# Designing a minibinder against a VapC ribonuclease

A largely helical surface that mixes carboxylates, basic side chains and exposed hydrocarbon poses a chemical problem: a partner has to cover the greasy parts without stranding the charges beside them. Such was the site on ribonuclease VapC from a Candidatus Bathyarchaeota archaeon. All structures and binding effects described here were predicted by computer, and none was measured.

Target sequence: MQTVILDSNILVKLVANEPGSDEVRKHIEALLEGGSDLYTVDLALLEALNALWKHAKLSGDLDESEALNASEDLIQIYTRLNILESKMLYREVLELALSLNITVYDALYIAATRKLGAKLYTADRRLRDIASRYVIMLET

Starting binder, 70 residues: RRRRRRRRRDFRERRRKLREERRRARDEGPSSDDFVRVFREELREAREEGFDDDQEFILIRVLYLLYIRN

Modelled complex:
């Protein structure tokens, strides 16, 4: 059994149709069938909602109704995940952000992954390149 | 072939209606067991009709797997 931390962009790929969504949906299905424990952080919900907002208002590839429908799938997924709260990680998050010269948002995912001895699942190459030196990444 | 396309539209419509029902009737809406029954039924119908390669089907399967877990 393995523990996996999901970045917000994985949640977005589950509920929206982005490049790579097919692969992410199949991979999450396989993780669940294999009995993996799936986690995310409290911040991930707001980050995913903001990404849906960008899809509707900036790129225009969703209309408002579609973004709201996706948000309903998002909350159904999020409420069934295990959630690490940023208030329980705050010290390590700030220490990592300062020492590595990265944002606290990136540091939160790294800190959460380290705390659980988990693997980090992200579709963001920049975060993947940074985090791979400190935590184990979920291979895709 | 026409039956498959109608099934996909019915799929999406049932999910949309269930999401709207949950949103509108928070205190009286469907329970988690109700969602599991709907997801299971949708998945069974999709397999019988050959729709199990659709991206919507995989998302429903992810939701189902999440909801049957503790």
């Amino acid at each position: 059994m393995q523990t996996v931390i999901l970045d917000s962009n994985i949640l977005v790929k589950l509920v929206a149709n982005e490049p790579g969504s097919d692969e992410v949906r199949k991979h999450i299905e396989a993780l669940l069938e294999g009995g993996s424990d799936l986690y995310t952080v409290d911040l991930a919900l707001l980050e995913a909602l903001n990404a849906l907002w960008k899809h509707a208002k900036l790129s225009g590839d969703l209309d408002e109704s579609e973004a709201l429908n996706a948000s309903e799938d998002l909350i159904q997924i999020y409420t069934r995940l295990n959630i690490l709260e940023s208030k329980m990680l705050y010290r390590e998050v700030l220490e990592l952000a300062l020492s590595l010269n990265i944002t606290v948002y990136d540091a939160l995912y790294i800190a959460a992954t380290r705390k659980l001895g988990a693997k980090l699942y992200t579709a963001d190459r920049r975060l993947r390149d940074i985090a791979s030196r400190y935590v184990i990444m979920l291979e895709t | 072939r026409r039956r498959r396309r109608r099934r996909r539209r019915d799929f999406r419509e049932r999910r949309r209606k269930l999401r709207e029902e949950r949103r509108r009737a928070r205190d009286e809406g469907p329970s988690s067991d109700d969602f599991v029954r709907v997801f299971r039924e949708e998945l069974r119908e999709a397999r019988e009709e050959g729709f199990d390669d659709d991206q919507e089907f995989i998302l429903i399967r992810v939701l189902y797997l999440l909801y049957i877990r503790n």

The binder met the target mainly through helices 1 and 3 and a short tail. Each step altered the baseline, meaning the best design so far.

## The polar rim and the binder's tail

Step 1 combined R19S, I58K and R69K, which in silico should lower affinity. Binder Arg19 had paired with target Asp73, Ile58 had lain against target Arg25, Lys26 and Glu29, and Arg69 had reached target Asp37. The variant could not be placed reliably, so its contacts were unknown. Shortening residue 19 or bringing lysine near the target's basic residues may have hurt, but neither was isolated.

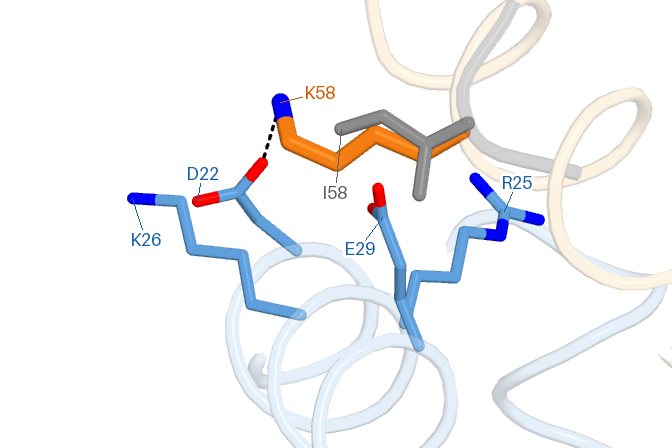
The I58K change near target Asp22, Arg25, Lys26 and Glu29, with the old side chain gray, the new one orange and target residues blue. Only one of the repeated predictions is pictured each time, with dashes for its possible hydrogen bonds; a bond that most other predictions lack is treated as absent in the text.

Step 2 tried R69Y alone, and I'd call it a loser for predicted binding. Binder Arg69 had rested on target Leu32, formed a salt bridge with Asp37 and made hydrogen bonds involving the backbone at Ser36 and Arg80. Tyrosine merely grazed Leu32. New hydrogen bonds from binder Tyr67 and Asn70 apparently could not replace a long, flexible, charged side chain.

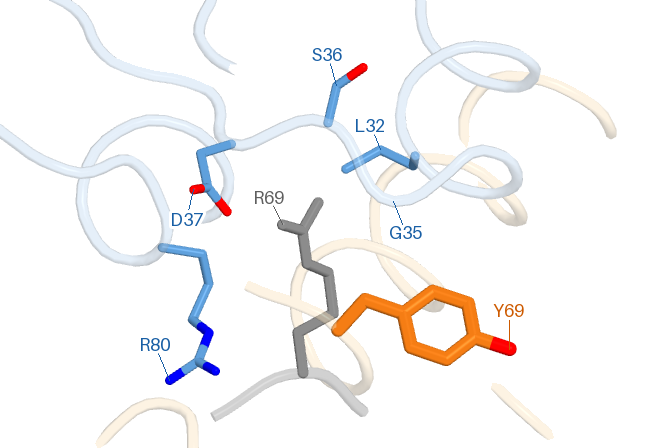
The R69Y change with target Leu32, Ser36, Asp37 and Arg80.

Step 3 brought R22A, I58Q and V62N, and predicted affinity declined from the baseline. Binder Arg22 had leaned on target Gln76, Ile58 on Arg25, Lys26 and Glu29, and Val62 on Ile28 and Glu29. No trustworthy pose emerged. Burying amides in place of hydrocarbon was a plausible cost, since amides give up water and need new partners. The starting design remained the baseline.

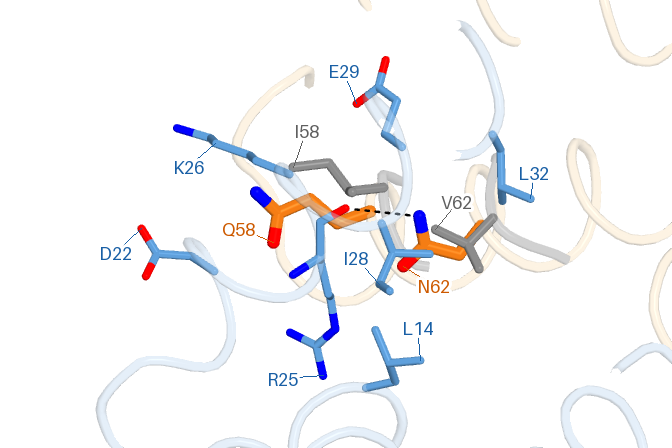
The V62N and I58Q changes with target Arg25, Lys26, Ile28, Glu29 and Leu32.

## Around target Gln76 and along binder helix 3

Step 4 made R26F, and according to the prediction this variant bound better than the baseline. Binder Arg26 had found no lasting partner, whereas phenylalanine settled against target Ile75, Gln76 and Thr79. The ring probably helped by shielding their nonpolar atoms from water. Helix 1 also traded contacts: Arg15 lost its salt bridge to target Asp73, Arg23 gained one to Glu72, and Arg19 hydrogen-bonded to the Asn69 backbone. R26F was carried forward.

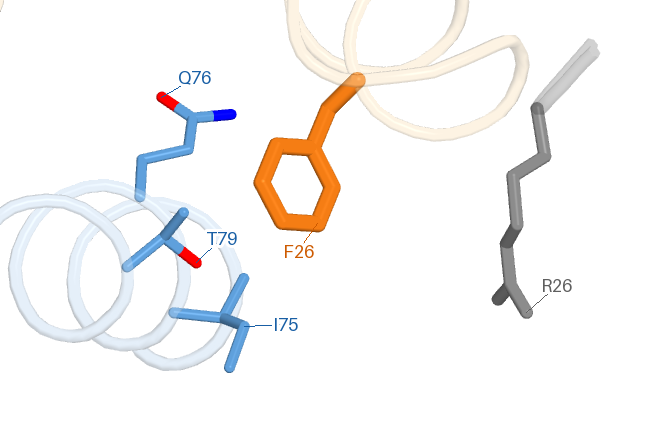
The R26F change with target Ile75, Gln76 and Thr79, the old binder laid onto the new pose.

Step 5 joined F26Q, F35L and L65Y, which in silico should weaken binding. Binder Gln26 offered a hydrogen bond to target Gln76 in place of the ring's broad packing, and Leu35 scarcely reached Gln76, where Phe35 had rested. Tyr65 kept leucine's contacts with target Leu32 and Glu33, reached Glu29 and hydrogen-bonded to Glu33, while binder Arg61 lost its bridge there. The lost aromatic packing may have outweighed the gains.

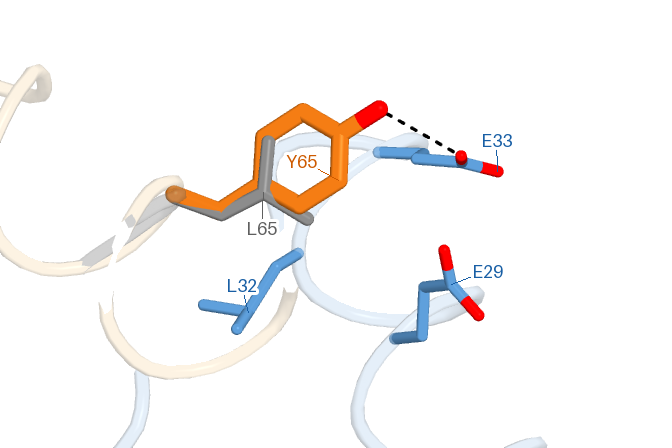
The L65Y change with target Glu29, Leu32 and Glu33.

Step 6 tested V62I, which I'd call neutral for predicted binding. Binder Ile62 kept valine's contacts with target Ile28 and Glu29 and extended to Arg25. The site had room for the extra carbon without evidently rewarding it, so valine stayed.

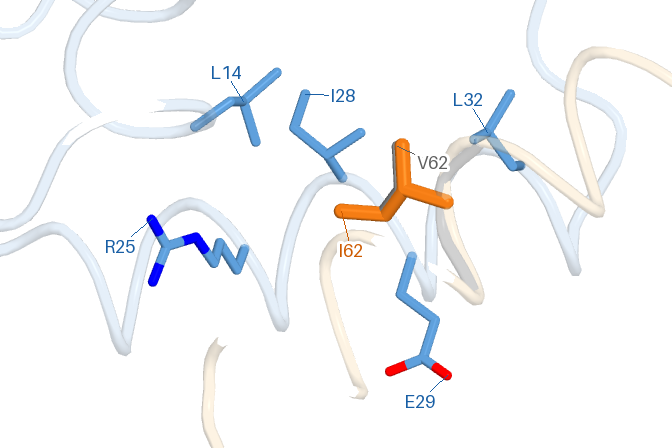
The V62I change with target Arg25, Ile28, Glu29 and Leu32.

Step 7 grouped F26H, I58V and L66M, and computed affinity fell below the baseline. Binder His26 retained target Gln76 but let go of Ile75 and Thr79. Val58 preserved the packing on target Arg25 and Lys26, and Met66 added Leu81 to leucine's contacts with Leu32, Ile77 and Arg80. The smaller, more polar ring was a likely culprit, though binder Arg19 also lost its hydrogen bond to target Asn69.

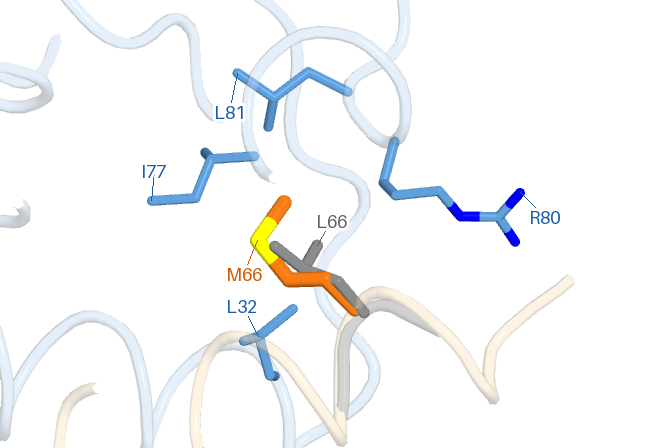
The L66M change with target Leu32, Ile77, Arg80 and Leu81.

## The acidic patch at target Glu72 and Asp73, and its surroundings

Step 8 made R19N, a variant predicted to bind worse than the baseline. Binder Arg19 had bridged target Glu72 and Asp73 while lying along Asn69 and hydrogen-bonding to its backbone. Asparagine only brushed Asp73 and Gln76, presumably lacking both the reach and the charge to serve neighboring carboxylates.

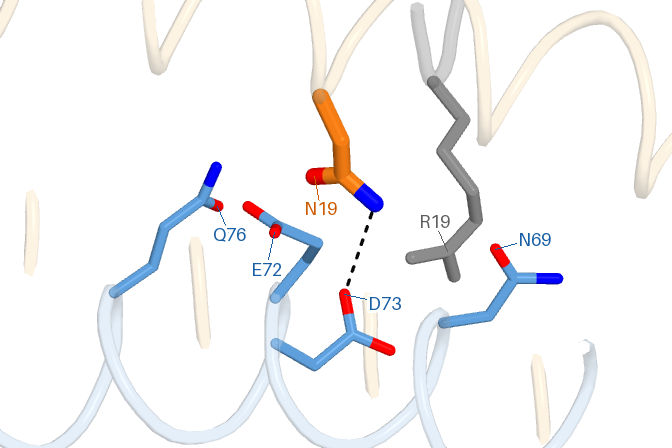
The R19N change with target Asn69, Glu72, Asp73 and Gln76.

Step 9 introduced Q55P, which in silico should not alter affinity. Binder Pro55 rested on target Asp22 just as glutamine had. Proline often disrupts helices but is commonly tolerated near their beginnings, which may have applied here in helix 3. The change was not kept.

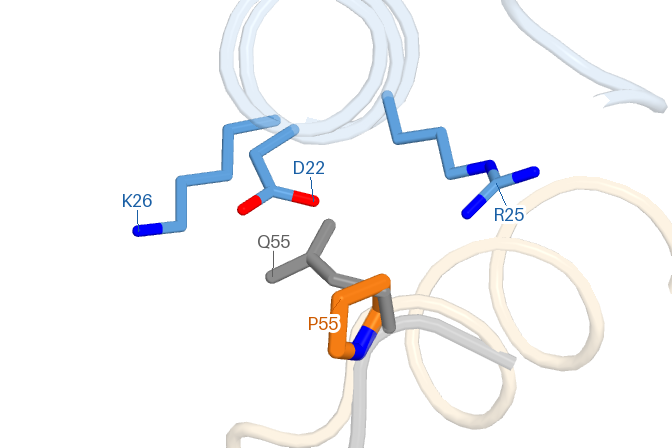
The Q55P change with target Asp22, Arg25 and Lys26.

Step 10 combined R19K, R23K and L59D, which I'd call a heavy loser for predicted binding. Binder Arg19 and Arg23 had paired with the target's acidic patch, and Leu59 had lain against Asp73. The variant had no dependable pose. Lysine preserves charge but lacks arginine's broad hydrogen-bonding head, and Asp59 would have put a negative charge near target Asp73. Either could have contributed.

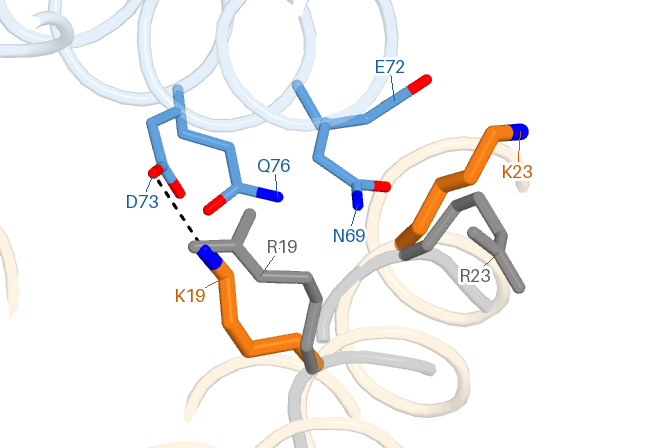
The R19K and R23K changes with target Asn69, Glu72, Asp73 and Gln76.

Step 11 applied R19L, F35L and L63N, and modelled affinity dropped relative to the baseline. Binder Leu19 gave up arginine's salt bridges and hardly met target Asp73, while Arg23 lost its bridge to Glu72. Leu35 and Asn63 only skimmed the surfaces their predecessors had covered, target Gln76 and, for residue 63, Ile77 too. Charge pairing and packing eroded together, so blame could not be divided.

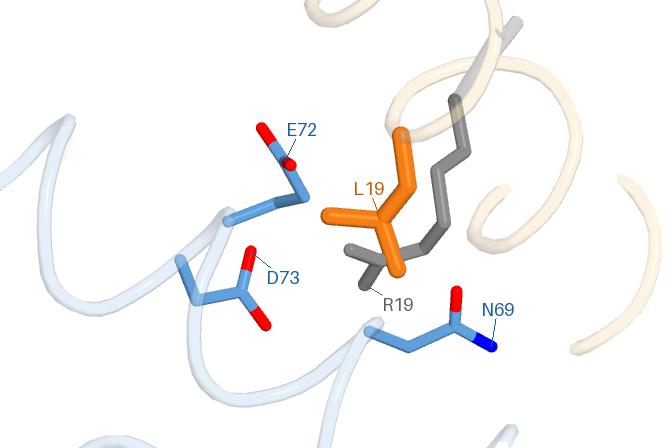
The R19L change with target Asn69, Glu72 and Asp73.

Step 12 made R23I, F26V and R69Y, and according to the prediction the variant bound far worse than the baseline. Binder Ile23 still touched target Glu72 but could not pair with its charge. Val26 lost the ring's packing and just grazed target Gln76, while Tyr69 again made little contact with Leu32. Binder Arg19 also left target Asn69. New backbone hydrogen bonds from binder Asn70 apparently did little to offset such widespread losses.

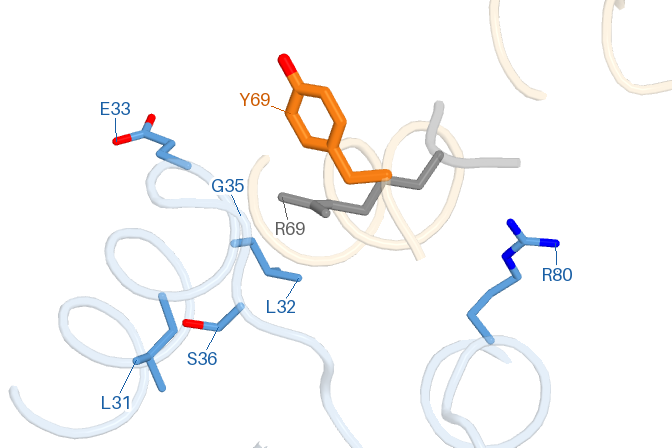
The R69Y change with target Leu32, Glu33, Ser36 and Arg80.

## The flanks of binder helices 1 and 3

Step 13 tried R14K, which in silico should leave affinity about the same. Neither side chain at binder position 14 held a steady contact with the target, and the charge was conserved, so little effect was to be expected. Arginine stayed.

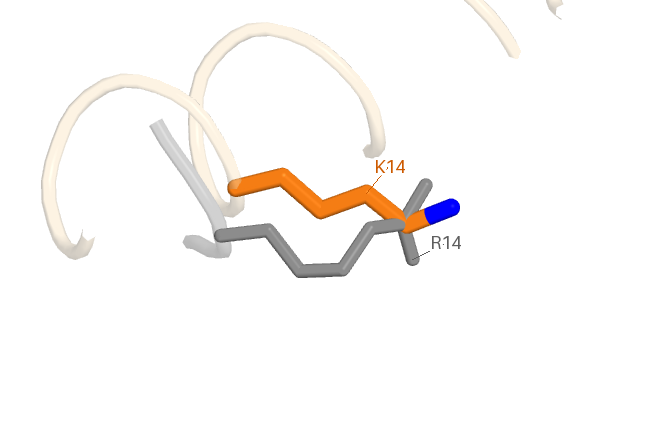
The R14K change, with no target residue close enough to be drawn.

Step 14 made Y67R, and I'd call it a loser for computed binding. Binder Tyr67 had lain against target Gln76 and Arg80 and hydrogen-bonded to the Gln76 backbone. Arginine made a backbone hydrogen bond with Arg80 but brought positive charge close to that positive side chain. Repulsion and lost ring packing were both reasonable explanations.

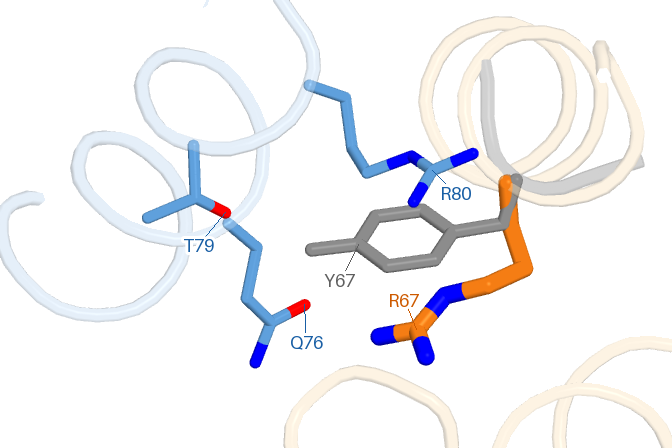
The Y67R change with target Gln76, Thr79 and Arg80.

Step 15 tested R19L alone, and predicted affinity declined from the baseline. Binder Leu19 only glanced off target Glu72 and Gln76, forfeiting arginine's salt bridges and its bond to Asn69. Binder Arg22 also lost its polar links to target Asp73 and Gln76, although Arg15 regained Asp73. This suggested that Arg19 helped position its neighbors as well.

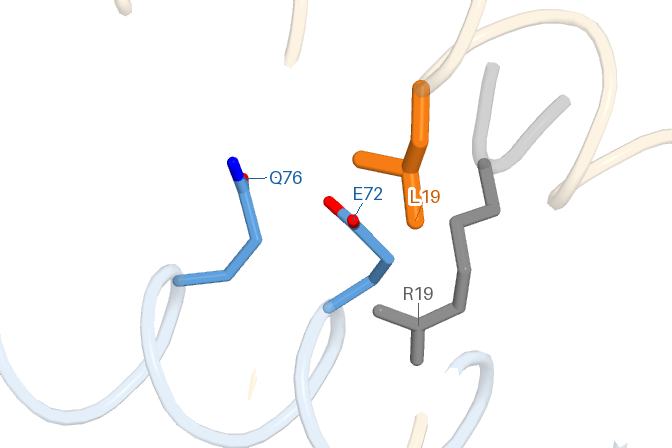
The R19L change with target Glu72 and Gln76, the old binder laid onto the new pose.

Step 16 combined F39L, V62I and L65K, and according to the prediction the variant bound far better than the baseline. Binder Lys65 kept leucine's packing on target Leu32 and Glu33, reached Glu29 and formed salt bridges with both glutamates, while Arg61 gave up Glu33. Ile62 extended valine's contacts to target Arg25 and Leu32, and binder Leu59 gained Ile77. Leu39 had no steady target contact, where phenylalanine had only brushed Gln76.

Lysine's hydrocarbon stem and charged tip suited this boundary between grease and acid, making it an attractive explanation. However, although V62I alone had been neutral, L65K and F39L were never separated, so the credit belonged to the combination. All three were kept.

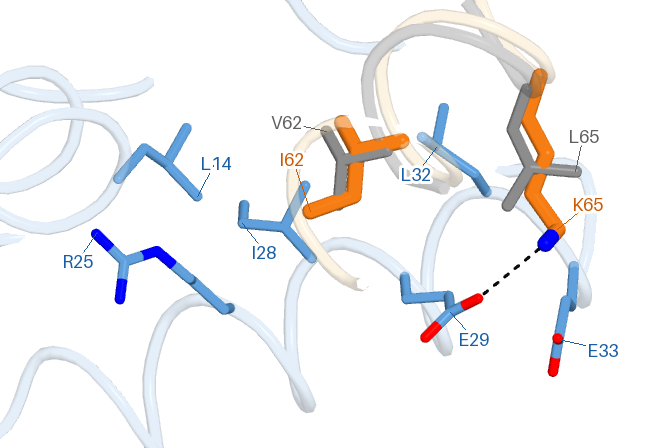
The V62I and L65K changes with target Arg25, Ile28, Glu29, Leu32 and Glu33.

## What the predictions favored at this site

The best design carried R26F, F39L, V62I and L65K. It had a confidently modelled interface and was predicted to bind far better than the starting binder.

Final binder: RRRRRRRRRDFRERRRKLREERRRAFDEGPSSDDFVRVLREELREAREEGFDDDQEFILIRILYKLYIRN

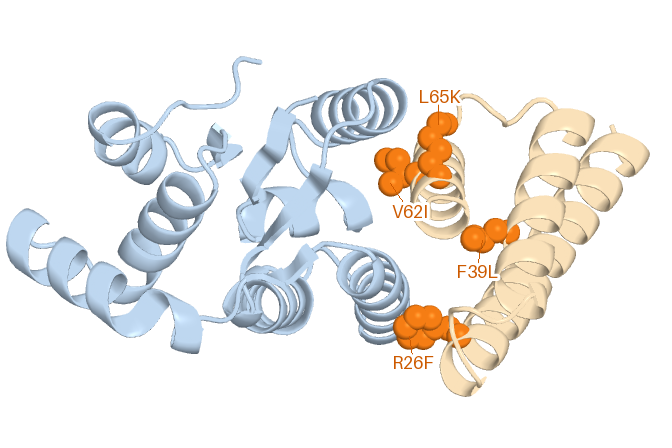
The whole final complex, with the target pale blue, the binder pale orange and side chains that differ from the start as orange spheres.

The predictions favored a nonpolar center edged with well-placed positive charges. Binder positions 58, 59, 62, 63 and 66 supplied aliphatic packing, chiefly around target Ile28, Leu32 and Ile77 and the stems of Arg25 and Lys26. Phe26 covered target Ile75, Gln76 and Thr79, while Phe35 and Tyr67 added rings at Gln76, with Tyr67 also on Arg80.

At the edges, the favored design set Arg19, supported by Arg22 and Arg23, against target Glu72 and Asp73. It placed Arg61 and Lys65 against target Glu29 and Glu33, and Arg69 by Leu32 and Ser36. Binder positions 14 and 55 tolerated the replacements tried.

Single changes argued against asparagine or leucine at binder position 19, tyrosine at 69, and arginine at 67 beside target Arg80. Combined changes suggested, less firmly, avoiding smaller or more polar replacements for Phe26 and polar or acidic side chains in the nonpolar center of helix 3.